Mutating a minibinder against a ribonuclease P protein

The target is the ribonuclease P protein component from Spirochaetaceae: MRKNLTKAEILRSKPEISIVFSSKVVYRTQGLHLRIVENDLGWSRVLFTTPRMFRGAVARNRARRHVREVYRLIKGQLRGHYDMAFVLYPGLYEFSDRFLQVETLLRRAEAIPQS

The starting binder has 78 residues: DEEEEENIREMFEVAMGMAEDSDEEEGISKKEAVELLYYMKVAYYKENGNNPKIVEAFKKELKEYGVDPEFIKFIFSQ

Predicted structure:
Amino acid sequence: MRKNLTKAEILRSKPEISIVFSSKVVYRTQGLHLRIVENDLGWSRVLFTTPRMFRGAVARNRARRHVREVYRLIKGQLRGHYDMAFVLYPGLYEFSDRFLQVETLLRRAEAIPQS
Amino acid sequence: DEEEEENIREMFEVAMGMAEDSDEEEGISKKEAVELLYYMKVAYYKENGNNPKIVEAFKKELKEYGVDPEFIKFIFSQ
């Protein structure tokens, strides 16, 4: 396993989170939504969220852990510096499903190379 | 606009979901979730304009969450 996300790589402040959610553009696939904007920080920041309708603390934690780990594997491919919010929806998703979800949305956003 | 209503509902679901996970790294308190919704309202109007439909959608979600009606009135008087 490579490097964990640092505190600087976590999108945390309410004003900054709200800017990401103010965009009308939402990238959607089954099980995952992405809101993404460019920043000028020199590094990327990410938030992994589970909406209220996603029931079950254990399942919510598992989903966040999987998508966080997928992101750690993919973040080296980012073409720029972004503030990102991933909204995780429930389902019978294995780690490989979450990998495909993240990869698909980042490609649609043109944040990572195509294929 | 149906897409705008869905986007605003997701904002509420996210804020309330973070409040349910208050003991987790990405979690926030219930008070902080209300503050986040205020920030989201301000940022959304700044980027997209003051659309009456958007205002009513935010008010509806705040009422359903149980936010004090007087605080809702204050938020939207700004």
């Amino acid at each position: 396993m490579r490097k964990n996300l640092t505190k600087a790589e976590i999108l945390r402040s309410k004003p900054e989170i709200s800017i990401v959610f103010s965009s009308k553009v939402v990238y959607r696939t089954q099980g995952l939504h992405l809101r993404i904007v460019e920043n000028d920080l020199g590094w990327s920041r990410v938030l992994f969220t589970t909406p209220r309708m996603f029931r079950g603390a254990v399942a919510r934690n598992r989903a966040r852990r999987h998508v966080r780990e997928v992101y750690r594997l993919i973040k080296g491919q980012l073409r720029g510096h972004y503030d990102m919010a991933f909204v995780l929806y429930p389902g019978l998703y294995e780690f490989s499903d979450r990998f495909l979800q993240v990869e698909t949305l980042l490609r649609r956003a043109e944040a990572i190379p195509q294929s | 606009d149906e897409e705008e209503e869905e986007n605003i509902r997701e904002m509420f679901e996210v804020a309330m979901g973070m409040a349910e996970d208050s003991d987790e790294e990405e979690g926030i308190s219930k008070k902080e979730a209300v503050e986040l919704l205020y920030y989201m309202k301000v940022a959304y109007y700044k980027e997209n304009g003051n659309n009456p439909k958007i205002v009513e959608a935010f008010k509806k979600e705040l009422k359903e969450y149980g936010v004090d009606p007087e605080f809702i009135k204050f938020i939207f008087s700004q």

The binder's first helix lies across target F21, T49 and V87 and meets the loop around R52. An acidic binder loop faces target R60, R64 and R68, and the second helix covers the target stretch from K14 to S22. All structures and effects on binding here are a prediction model's presumably reasonable guesses, not measurements. Each variant is built on, and compared with, the best design so far. Mutated residues are always the binder's, and the partners they contact are the target's.

The first variant combines E20A and N48H. E20, in the first helix, forms a salt bridge with target R55, while N48, in the second, hydrogen-bonds to the S22 backbone and touches K24. By the model, binding is about as likely as before, so the starting design stays. H48 keeps both interactions and A20 only grazes R60, suggesting that the R55 bridge is dispensable.

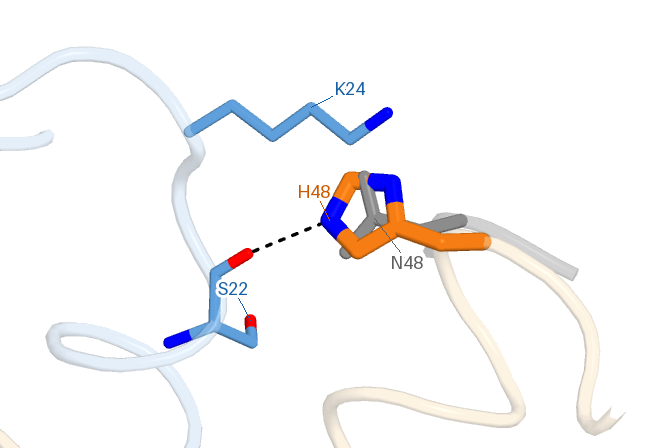
N48H beside target S22 and K24, with the old side chain gray, the new one orange and target residues blue. These views use one predicted model apiece and draw its polar contacts as dashes; some don't hold up in repeat predictions, and the text doesn't count them.

Next come D21M and L36A. Loop residue D21 pairs with target R60 and R64 and hydrogen-bonds to T50; L36, in the second helix, rests against K14 and I17. The model finds this variant less likely to bind. M21 only brushes the arginines and A36 no longer reaches I17, so lost charge pairing, lost hydrophobic contact or both could be responsible.

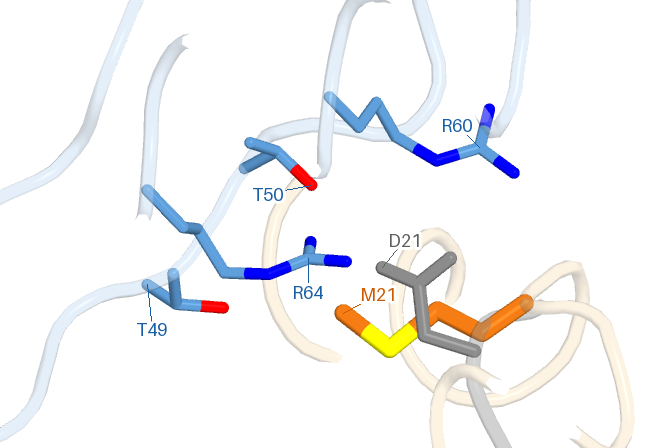
D21M with target T49, T50, R60 and R64.

Another variant joins L36A with E13P and G17L in the first helix. E13 hydrogen-bonds to the backbone of target R52 and M53, the G17 backbone bonds to R60, and L36 touches K14 and I17. Predicted binding becomes far less likely. The model cannot place the binder reliably, leaving no new contacts to read. Proline lacks a backbone NH and may distort the helix, though either partner mutation could also hurt.

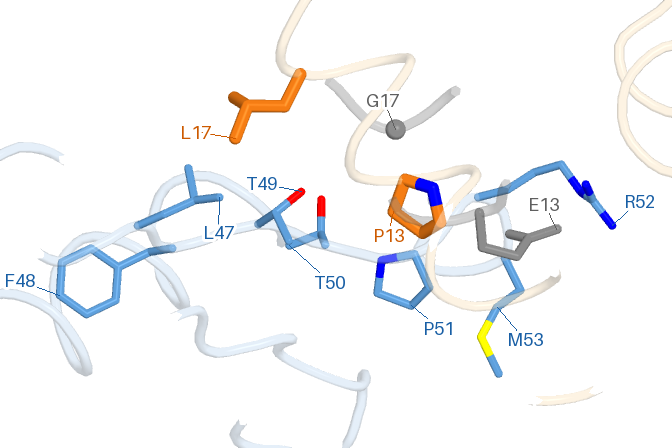
E13P and G17L along target residues L47 to M53.

Now take E4D, E20D and I75L. E4 pairs with target K24 and E20 with R55, while I75, in the fourth helix, has no lasting target contact. This variant is more likely to bind, by the model, and all three mutations carry forward. D4 keeps K24, D20 switches to R52, which loses its salt bridge with binder E13, and L75 stays off the interface. The shorter acid may suit R52, but its contribution is not isolated.

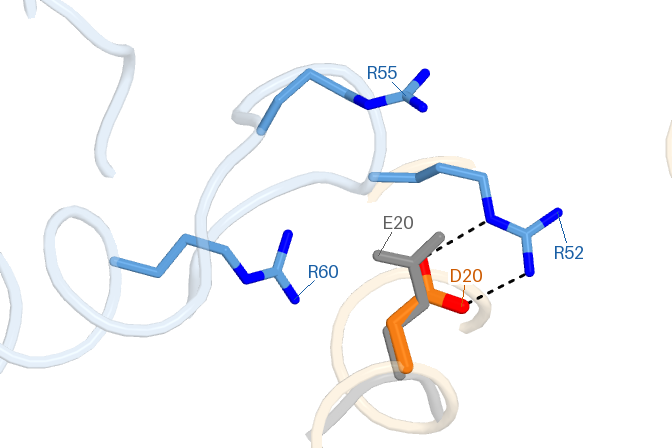
E20D with target R52, R55 and R60.

On that background come D21E, E32M and A43G. D21 bridges to target R60 and R64, and in the second helix E32 touches K14 and A43 touches S18. Binding is less likely in the model. E21 retains both bridges, M32 hardly reaches K14, and G43 trades its S18 contact for a backbone hydrogen bond to S22. The second-helix changes seem the likelier cause, particularly as glycine tends to destabilize helices.

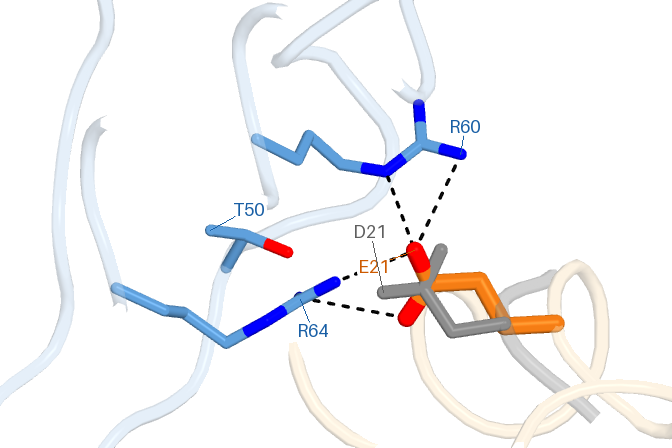
D21E with target T50, R60 and R64.

D4Y and E10D both alter the first helix. D4 pairs with target K24; E10 pairs with R35, hydrogen-bonds to H33 and Y89, and lies against V87. The model rates the pair less likely to bind. Y4 has no stable partner, and the shorter D10 bridges to R28 and R35 but gives up H33, Y89 and V87. Losses at either position might account for the drop.

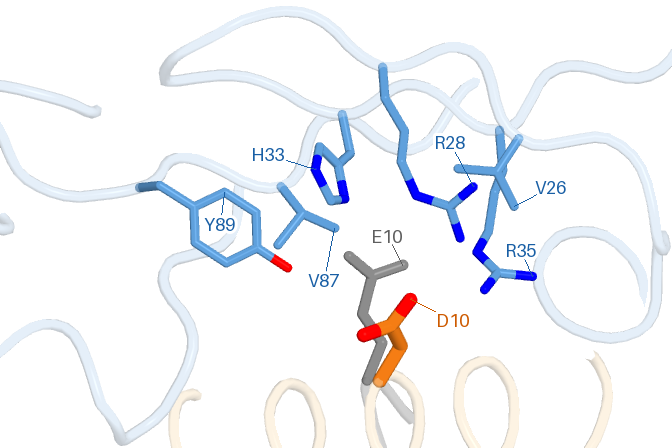
E10D among target R28, H33, R35, V87 and Y89.

The next set is E25R, Y44K and Y65H. Loop residue E25 has no regular partner, Y44 leans on target S22, and Y65, in the third helix, meets R52. The result is a design less likely to bind, according to the model. R25 makes a backbone hydrogen bond to R12 but puts positive charge beside R68, while K44 and H65 largely lose the tyrosines' contacts. Repulsion from this basic surface plausibly adds to the lost packing.

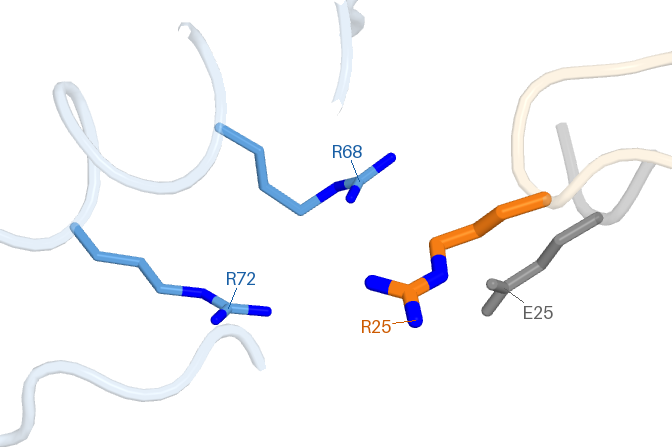
E25R near target R68 and R72.

E3R, M18S and L36E are tried together. E3 touches target K24, M18 skims T49 and T50, and L36 sits against K14 and I17. By the model, this one is far less likely to bind. R3 scarcely meets K24, S18 loses contact, and E36 keeps only K14. A carboxylate is probably a poor neighbor for hydrophobic I17, although the charge reversal at binder position 3 and the smaller side chain at 18 may contribute.

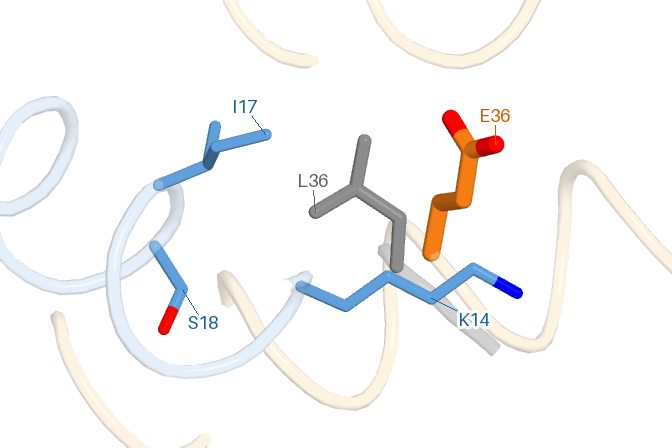
L36E with target K14, I17 and S18.

Then come E10I, M16F and D20S. E10 has its network with target H33, R35, V87 and Y89, while M16 lies along R52 and D20 pairs with it. The modelled likelihood of binding hardly moves, and nothing is kept. F16 still covers R52, but I10 and S20 make only glancing contacts. The E10 network may matter less than it appears to, unless the phenylalanine compensates.

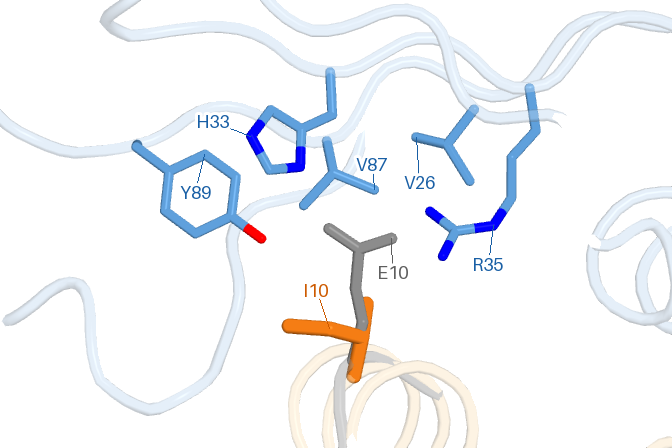
E10I among target V26, H33, R35, V87 and Y89.

Consider G17L, G27D and E35Q. The G17 backbone bonds to target R60, loop residue G27 has no consistent contact, and E35 forms a salt bridge with K14. The model makes binding far less likely. L17 presses against T50, P51, R52 and R60, D27 finds no partner, and Q35 touches K14 without the charge pairing. Binder D21 and E26 also lose their bridges to target R64 and R68, respectively. Despite its added contacts, leucine may be wedging the surfaces apart.

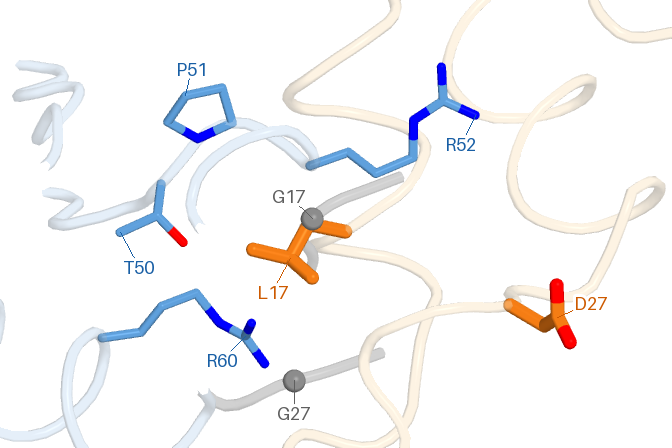
G17L and G27D, with target T50, P51, R52 and R60.

E26N and G66D both fall in loops. E26 pairs with target R68, and G66 makes no persistent contact. The model judges this variant more likely to bind, so it becomes the best design so far. N26 hydrogen-bonds to the backbone of target F48, binder E25 takes over R68, and binder E24 bonds to target N61. The acidic loop may fit better this way, though D66, still without a partner, could help through overall charge or the fold.

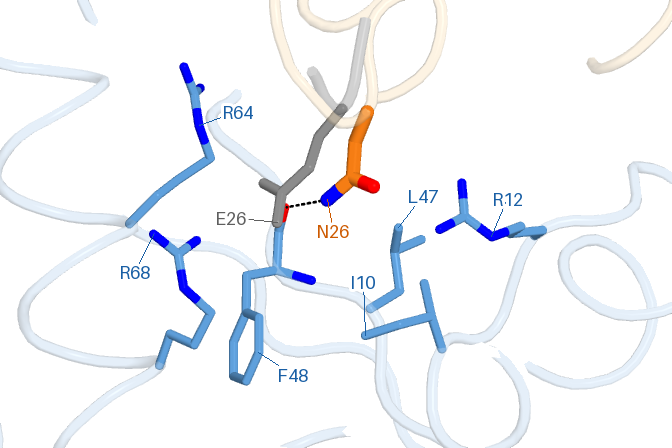
E26N with target L47, F48, R64 and R68.

With those two retained, the next variant adds M11I and D21E. M11 rests on target F21, and D21 pairs with R60 and R64. It is about equally likely to bind, by the model, and is not adopted. I11 and E21 preserve those contacts, as their similar chemistry would suggest. The recently gained contacts of binder E24, E25 and N26 disappear, however, so they may not explain the preceding gain.

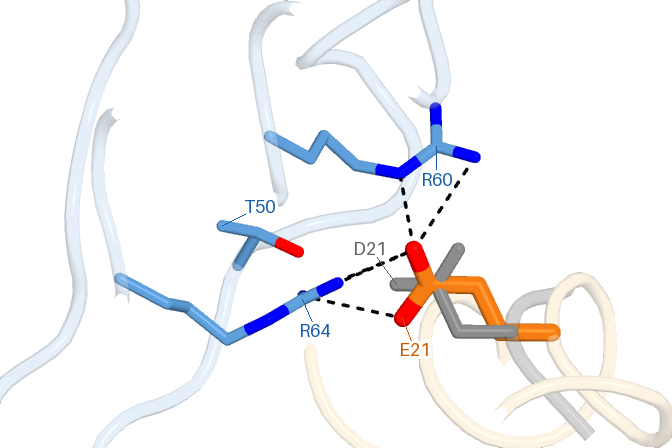
D21E beside target T50, R60 and R64.

D21E also appears with Y39L and Y65F. D21 holds its arginines, Y39 lies over target K14 and P15, and Y65 now only grazes R52. The model sees no real change in the chance of binding, and the best design so far stands. E21 keeps the bridges, L39 covers the same residues, and F65 settles against R52. Binder position 39 apparently does not need an aromatic ring.

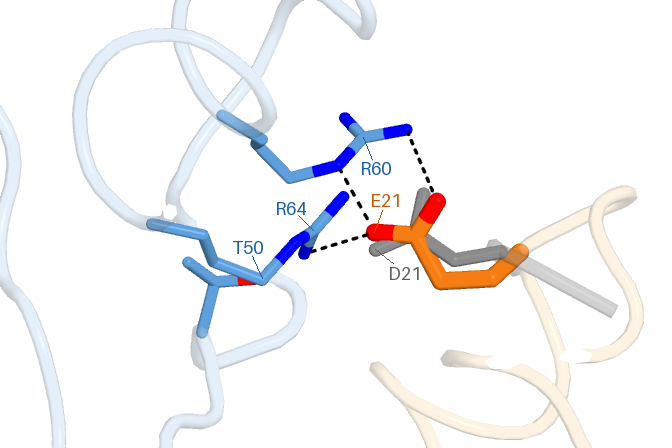
Target T50, R60 and R64 around D21E.

Another combination is E10Q, E32N and M40G. E10 engages target H33, R35, V87 and Y89, E32 touches K14, and M40, in the second helix, covers S18 and F21. Binding comes out far less likely in the prediction. No trustworthy placement emerges, so contacts cannot explain it. Since E10I was tolerated, M40G is a reasonable suspect, removing a hydrophobic side chain and loosening the helix, but it is not tested alone.

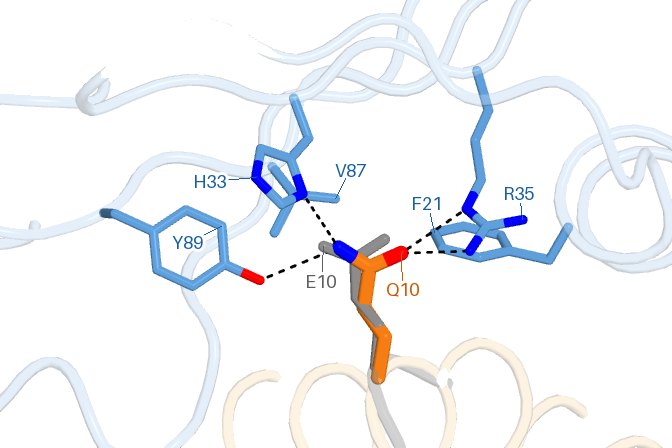
E10Q with target F21, H33, R35, V87 and Y89.

M11L, E35S and L36T span both interface helices. M11 touches target F21, E35 pairs with K14, and L36 contacts K14 and I17. This design is far less likely to bind, by the model. L11 keeps F21, but S35 loses the salt bridge and T36 only skims K14 and S18. A weaker hold on the target helix around K14 and I17 seems the most likely explanation.

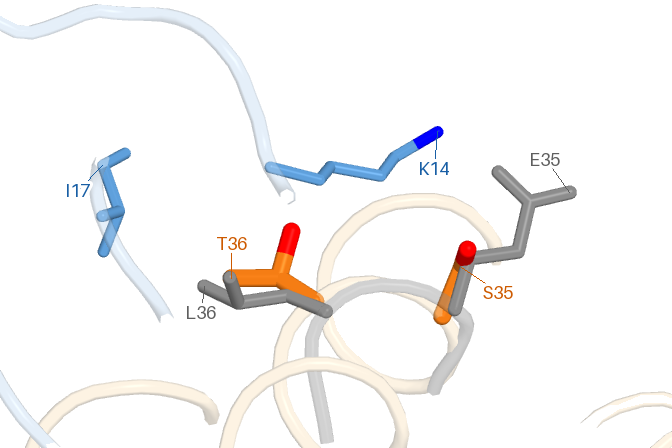
L36T and E35S with target K14 and I17.

D21E and Y39L are also tried as a pair, replacing the aspartate that binds target R60 and R64 and the tyrosine over K14 and P15. The model finds binding about as likely as before, so neither is kept. E21 and L39 hold the same partners, supporting the idea that an acid at one position and a sizeable hydrophobic group at the other are enough.

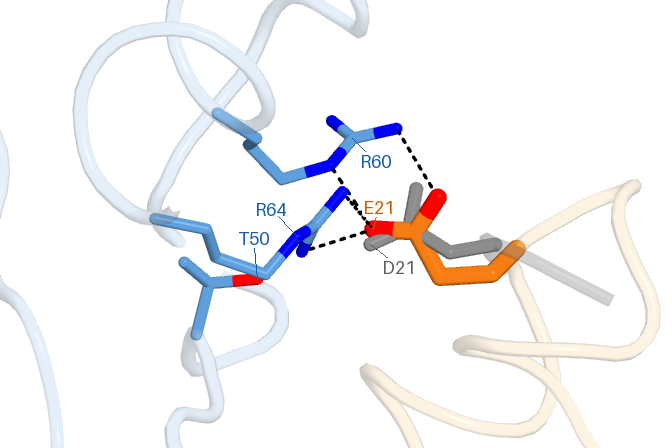
D21E shown with target T50, R60 and R64.

The best design overall carries E4D, E20D, E26N, G66D and I75L. By the model it is far more likely to bind than the start, and its interface is confidently predicted.

Its sequence is: DEEDEENIREMFEVAMGMADDSDEENGISKKEAVELLYYMKVAYYKENGNNPKIVEAFKKELKEYDVDPEFIKFLFSQ

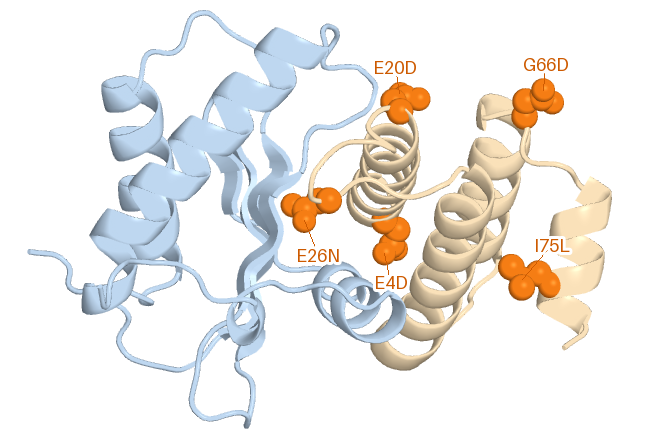
The whole final complex, with the target pale blue, the binder pale orange and side chains that differ from the start as orange spheres.

The predictions favor an acidic binder with a hydrophobic center. In that center, binder M11, V14 and M40 surround target F21, while L36 covers K14 and I17. Isoleucine at binder position 11 and leucine at 39 are tolerated. Every variant that replaces L36 loses ground, though always alongside other mutations.

Around the center, the favored design offers acids to the target's basic residues: D4 to K24, D20 to R52, E25 to R68, E35 to K14, and aspartate at 21 to R60 and R64, where glutamate also serves. Binder E13 and N26 hydrogen-bond to the target backbone. Not every bridge seems necessary, since binder positions 10 and 20 can lose their charge together without a clear predicted cost.

The predictions also favor keeping glycine at binder position 17, close to the target loop. With the caution that these mutations came in groups, they argue against bulk there, proline at 13, glycine at 40 or 43, small or polar side chains at 36, loss of the acid at 21 or 35, and new positive charge facing the target's lysines and arginines.